Interviewer: The target is cytokinin riboside 5'-monophosphate phosphoribohydrolase from Eubacteriales: MKICVYGAASSLIDNHYIEAGIELGKELAKRGHGLVFGGGSHGMMGALAEGAFEEKGYILGIIPEFFKEAGAEVSFKNCTEYIYTDTMRERKRELEENSNGFIITPGGIGTLDEFFEILTLKQLGRHNKPIAIYNIDGFFDELDAMMDKSIEKEFITHDCKELYSVFDNKEEMLEYLENYDEKDVDISKVKIR

The starting design is a 63-residue minibinder: NMYDDYSADEKDAEGKKLDKLYDMFEAKAKKLEAAGEYEDAAFFYQKAAEVQDLQKLLKEAMN

Predicted complex (target, then binder):
């Protein structure tokens, strides 16, 4: 599969997240999956790319054109292929269109923005690709609880919970992505509510 | 700290590189903001802030 991974590019995050990123990247490559990502060289995203590269995985970086001017220091240098984009809207589209599934890792507001964009597109029936949250150290527990509350209060339909899945275990998460069948998730029912 | 093992010359060269990157990202963000392209501007302001975090780590490793 080609799996898009969203996550933090910050260099200030705990080393535990860096190690988890490396191990996820290695596992993606060992299972024969391609990595699709924003092309950053730092933080959990840089660690993910390094792990995939170490295991000789396919790596597609979706890079802002301006990064050519800023120099190669901000971009991961060992991608298999690069796509250069002019705008953030184009970058988001290329990440989504080049991927068969999505993993959300711990990150900031930009990571959550990307999660809710792909979730909204799935709710609207614009794709039926698997969306997985990698819940390292319970990082997403409060977000998942807020989604549950929104369903309970009827701001979101109950069927919306089927649009994504939360995993504490990396192997279970990857099995979910690998075994995802569009026939098992009828997104037309989600849109009705 | 990722910079702890850098030599003094490597730290000096890195500092100059980070200063240039910060200025380039900030200038790009300001140009986009002036053009009303706020989502793209926010992305580059965030990139400038990420460079600033690296500058902080480098300064700490020099002490």
């Amino acid at each position: 599969m080609k799996i898009c991974v969203y996550g933090a590019a910050s260099s200030l995050i705990d080393n535990h997240y860096i190690e988890a990123g490396i191990e996820l990247g290695k596992e993606l490559a060992k299972r024969g999956h391609g990595l699709v990502f924003g092309g950053g060289s730092h933080g959990m995203m840089g660690a993910l790319a390094e792990g995939a590269f170490e295991e000789k995985g396919y790596i597609l970086g979706i890079i802002p054109e301006f990064f050519k001017e800023a120099g190669a220091e901000v971009s991961f240098k060992n991608c298999t292929e690069y796509i250069y984009t002019d705008t953030m809207r184009e970058r988001k589209r290329e990440l989504e269109e080049n991927s068969n599934g999505f993993i959300i890792t711990p990150g900031g507001i930009g990571t959550l923005d990307e999660f809710f964009e792909i979730l909204t597109l799935k709710q609207l029936g614009r794709h039926n690709k698997p969306i997985a949250i990698y819940n390292i150290d319970g990082f997403f527990d409060e977000l998942d609880a807020m989604m549950d509350k929104s369903i309970e209060k009827e701001f979101i339909t109950h069927d919306c919970k089927e649009l994504y899945s939360v995993f504490d275990n990396k192997e279970e998460m990857l099995e979910y992505l690998e075994n995802y069948d569009e026939k098992d998730v009828d997104i037309s029912k989600v849109k009705i509510r | 700290n990722m910079y702890d093992d850098y030599s003094a010359d490597e730290k000096d060269a890195e500092g100059k590189k980070l200063d240039k990157l910060y200025d380039m990202f900030e200038a790009k963000a300001k140009k986009l903001e002036a053009a009303g392209e706020y989502e793209d501007a926010a992305f580059f302001y965030q990139k400038a802030a990420e460079v600033q975090d690296l500058q902080k780590l480098l300064k700490e490793a020099m002490n």

Where does it sit?

Designer: Two binder helices cover a hydrophobic patch formed by the target's P64, F66, F67, A70, V74 and M88. Nearby are the target's charged E73, R91 and K92, and the binder's second helix extends to target loop residues S11, L12 and H42. The structures and the effects of edits are all computed predictions, not measurements.

Interviewer: What does M2D/K17R/L21M/F44M do to the binder?

Designer: It is predicted to be damaging. Binder R17 gains a salt bridge with target E73, but M21 loses target A70, and M44 touches target F66 without reaching F67. D2 gives up a faint contact with target H42. Thinner hydrophobic packing may outweigh the new charge pair, and the starting design remains the incumbent, our best so far.

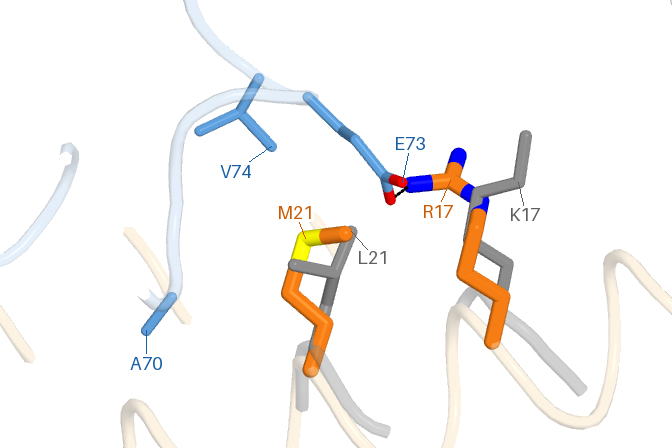
L21M and K17R near target A70, E73 and V74, with old side chains gray, new ones orange and target residues blue. Each close-up shows one of several predicted models, with close polar atoms joined by dashes; the description keeps to bonds found in a majority of the models.

Interviewer: How about E14K/F44Y?

Designer: The predicted effect is positive, and this becomes the incumbent. On the first helix, E14 has no stable partner, whereas K14 forms a salt bridge with target E73. On the second, Y44 keeps an aromatic ring against target F66 and F67. Offering a positive charge to an acidic residue plausibly helps, though the edits cannot be credited separately.

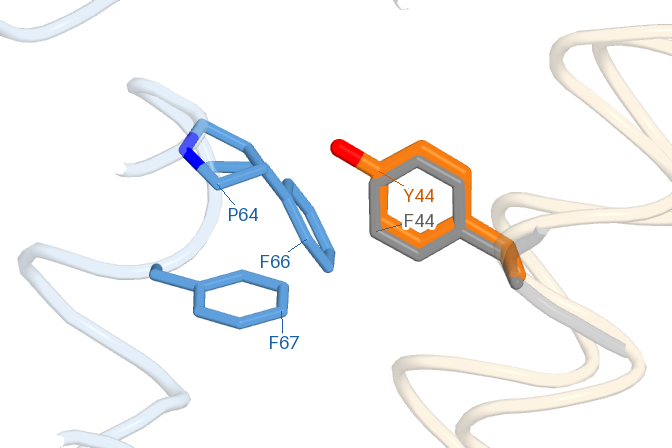
F44Y beside target P64, F66 and F67.

Interviewer: And adding K17R/M24A/Y38L/A49Q?

Designer: That gives a better predicted binder, so all four carry forward. Where K17 only grazes target E73, arginine packs against it and forms a salt bridge. A24 retains little of methionine's packing on target F66 and A70, suggesting that bulk is dispensable there. Binder positions 38 and 49 have no lasting target contact before or after.

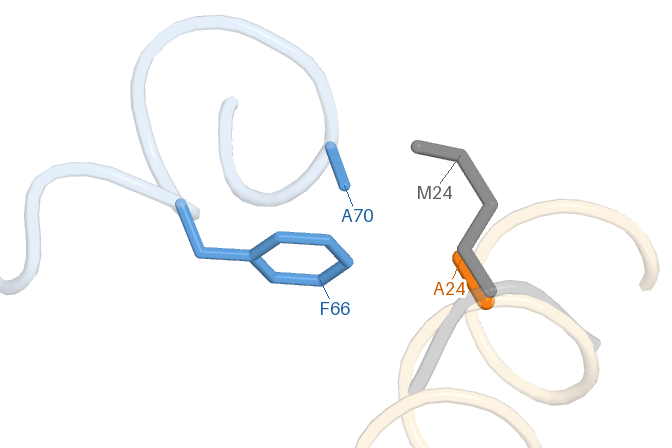
M24A beside target F66 and A70.

Interviewer: What happens with K14E/V51I/D53V/L57Q?

Designer: The predicted effect is negative, and the incumbent stays. Restoring E14 removes its position's salt bridge with target E73. Along the second helix, I51 loses a light touch on target V74, V53 still meets target L12, and Q57 keeps target L12 but loses S11. Either the charge reversal or the reduced packing could be responsible.

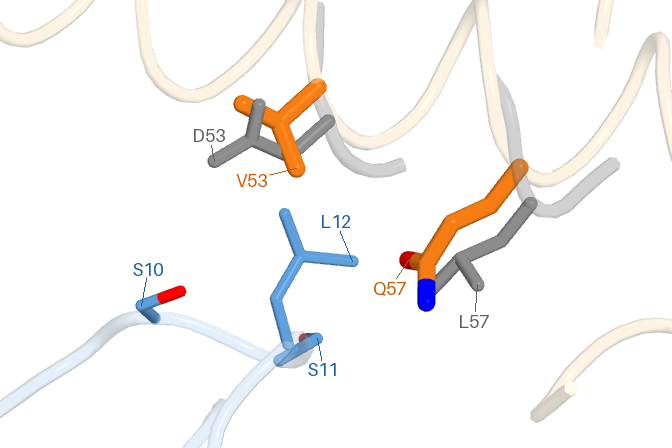
L57Q and D53V near target S10, S11 and L12.

Interviewer: What about L21P/D40E/F43Y?

Designer: It is predicted to be severely damaging, with no reliable placement on the target. In the incumbent, L21 rests on target A70, E73 and V74, while D40 hydrogen-bonds to the backbone of target M88. Proline may break the first helix, and the longer glutamate may misalign that bond. Tyrosine's part cannot be separated from theirs.

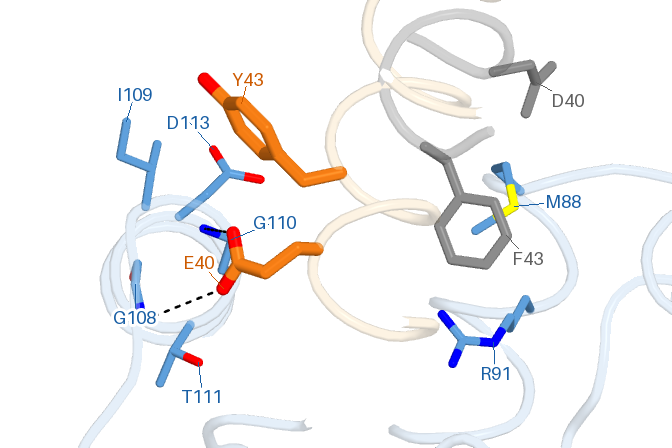
F43Y and D40E with target residues including M88, R91 and D113.

Interviewer: And L18H/F43Y/E50Y?

Designer: This is a much poorer predicted binder, again without a trustworthy bound structure. The incumbent's F43 sits among target P64, F67, M88 and R91, while its L18 and E50 merely brush target E73 and A9, respectively. Those contacts do not reveal which edit, or combination, causes the drop.

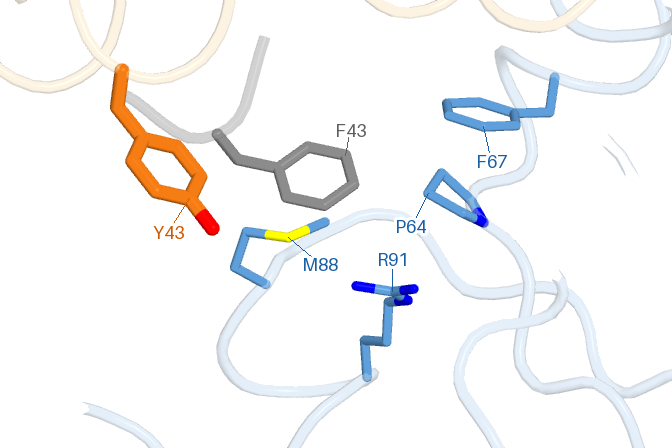
F43Y overlaid on the incumbent's pose, with target P64, F67, M88 and R91.

Interviewer: How does L21F/D40Y fare?

Designer: The predicted effect is strongly negative, and the binding arrangement becomes uncertain. Both edits put large rings where smaller side chains already meet the target. F21 might crowd target A70 and V74, while Y40 removes the short carboxylate suited to accepting a hydrogen bond from the backbone of target M88.

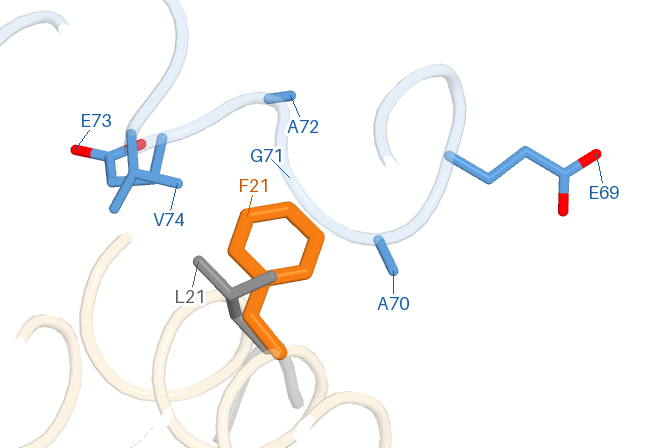
L21F beside the target stretch from E69 to V74.

Interviewer: What does R17H/D40M do?

Designer: It is predicted to be highly damaging, leaving no dependable contacts to inspect. Histidine is shorter than arginine and mostly neutral, so it probably cannot sustain the salt bridge with target E73. Methionine is a poor substitute for aspartate as a partner for the target backbone. Polar anchors on both helices may be lost together.

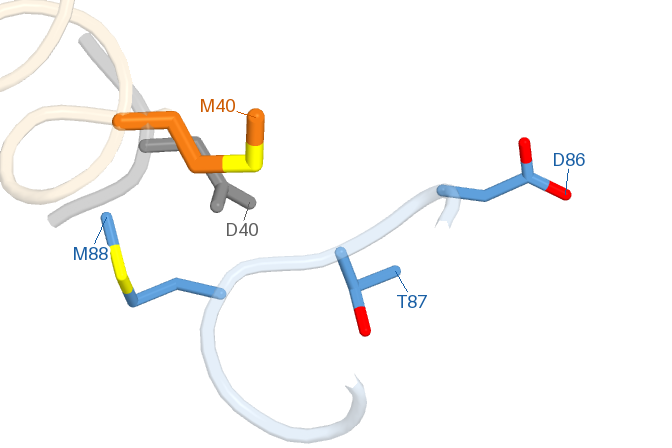
D40M near target D86, T87 and M88.

Interviewer: And K28V/V51F?

Designer: That variant is a far poorer predicted binder. V28 packs on target F66, as lysine does, and F51 turns a glancing contact with target V74 into fuller packing. However, the binder shifts, and its L21 loses target A70. The larger ring may gain its local contact at the expense of the overall fit.

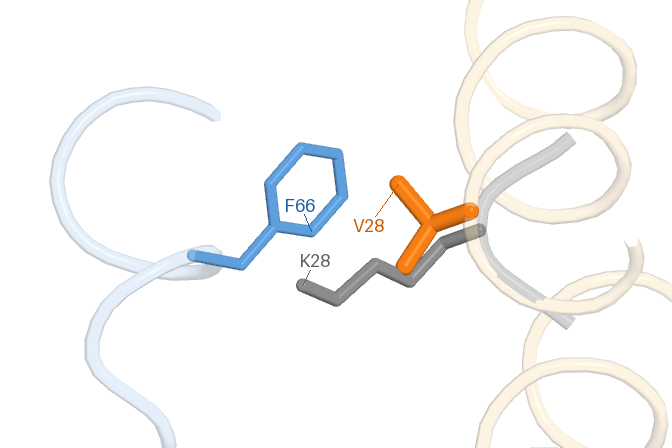
K28V beside target F66.

Interviewer: What comes of A24S/K28L/K47V/V51E?

Designer: The predicted effect is large and negative, and the binder's position is unresolved. In the incumbent, A24 and K28 lie by target F66, K47 against target F67, and V51 near target V74. Serine and glutamate may be too polar for this greasy surface, but no single edit can be blamed.

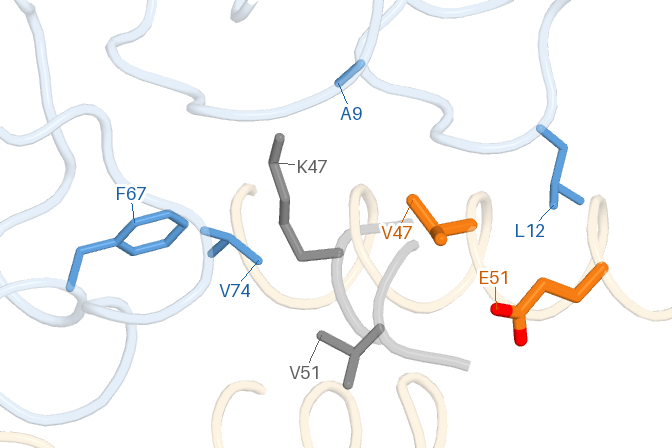
K47V and V51E overlaid on the incumbent's pose, with target A9, L12, F67 and V74.

Interviewer: How about L18G/F25M/D53V?

Designer: It is predicted to be very damaging, with no credible docking. M25 removes a ring that lies against target F66, F67 and V74, and the flexible G18 may loosen the same binder helix. V53 replaces an aspartate resting on target L12, an edit that preserves that contact in an earlier variant.

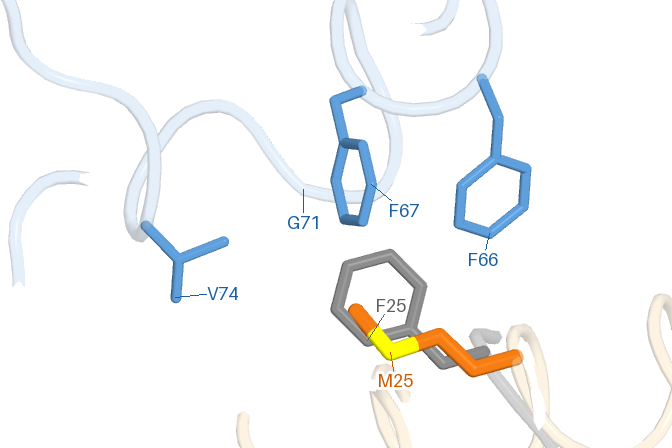
F25M among target F66, F67, G71 and V74.

Interviewer: And L18R/L54K?

Designer: This is a much poorer predicted binder, and its placement cannot be trusted. Binder L18 skims target E73, while L54 packs against target H42. Arginine near a glutamate sounds attractive, but both edits trade leucine for a long, charged chain, which may disturb packing at the interface or within the binder.

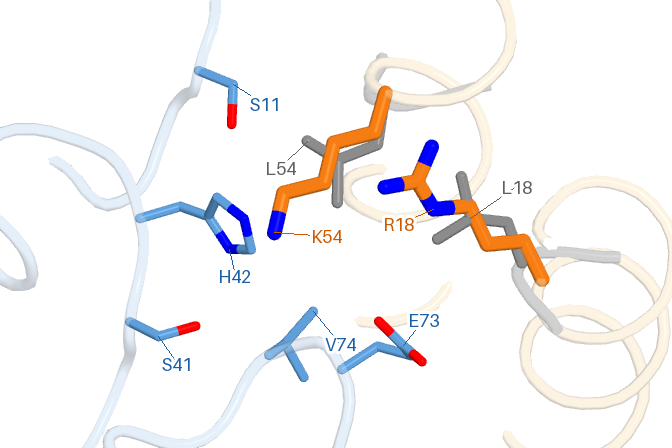
L54K and L18R overlaid on the incumbent's pose, with target S11, S41, H42, E73 and V74.

Interviewer: What happens with L21A/F43Y/K47V?

Designer: It is predicted to be advantageous and becomes the incumbent. Y43 keeps phenylalanine's packing and adds a hydrogen bond to target R91, while V47 still meets target F67. The small A21 makes little contact, but binder F25 now reaches target A70 and G71, and binder L18 packs on target E73, perhaps because the first helix settles closer. F43Y and K47V each appear in much poorer variants too, so their effect probably depends on, or is masked by, accompanying edits.

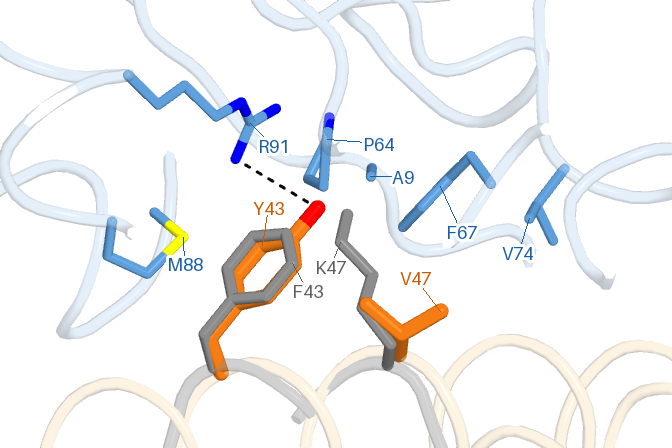
F43Y and K47V with target A9, P64, F67, V74, M88 and R91.

Interviewer: What about K14E/A21V?

Designer: The predicted effect is strongly negative. E14 forfeits the salt bridge with target E73, and binder Y43 loses its hydrogen bond to target R91. V21 packs on target E73 and binder D53 gains a hydrogen bond to target S10, but these do not compensate. Charge repulsion and added bulk could both contribute.

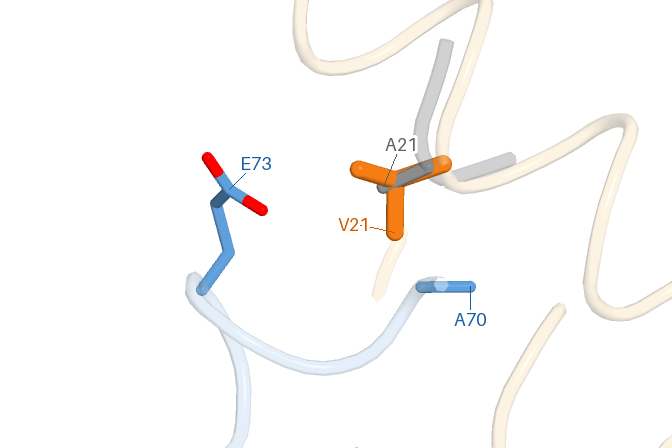
A21V beside target A70 and E73.

Interviewer: And R17L/E39F/V47K/E50V?

Designer: It is predicted to be severely damaging. L17 still touches target E73 but cannot pair with its charge. F39 exchanges a salt bridge with target K92 for packing on target M88. K47 keeps contact with target F67, and V50 remains marginal. Hydrophobic contact seems a poor replacement for these salt bridges, even though F39 removes a like charge near target D113.

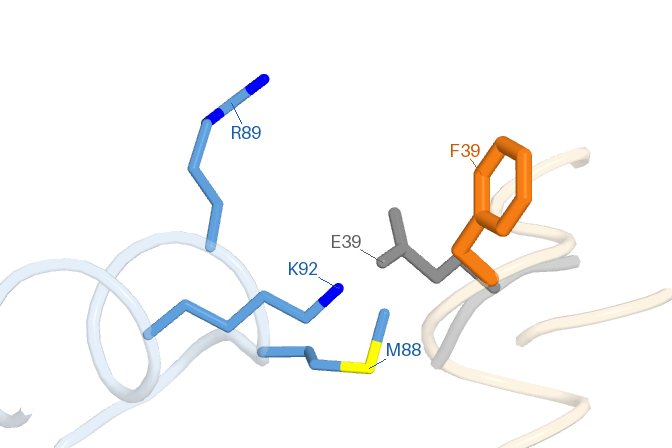
E39F near target M88, R89 and K92.

Interviewer: Which design is best overall?

Designer: The incumbent carrying E14K/K17R/L21A/M24A/Y38L/F43Y/F44Y/K47V/A49Q. It is a far better predicted binder than the start, with a confidently modelled interface. Its sequence is: NMYDDYSADEKDAKGKRLDKAYDAFEAKAKKLEAAGELEDAAYYYQVAQEVQDLQKLLKEAMN

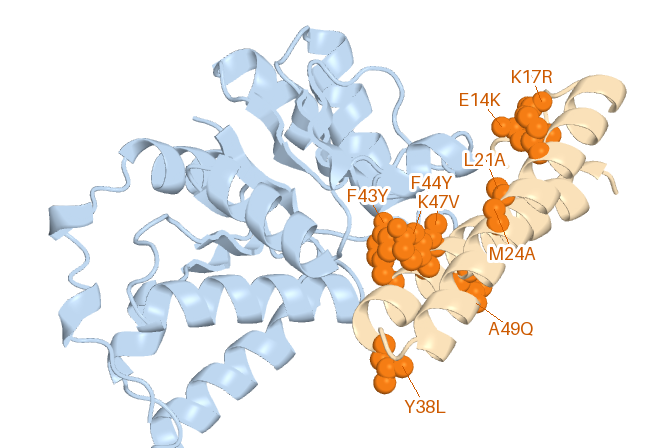
The whole final complex, with the target pale blue, the binder pale orange and side chains that differ from the start as orange spheres.

Interviewer: What does this target want from a binder?

Designer: The predictions favor aromatic rings at binder positions 25, 43 and 44 over the target's F66 and F67 patch, with Y43 also bonding to target R91. Around that core, they favor positive side chains at 14 and 17 for target E73, glutamate at 39 for target K92, and aspartate at 40 for the backbone of target M88. Alanine suits binder positions 21 and 24, valine suffices at 47, and leucines at 54 and 57 cover the target's loops.

They disfavor removing those polar anchors, adding bulk at 21 or 51, and putting proline or glycine in the first helix. Every variant combines edits, so each of these positional preferences remains an inference.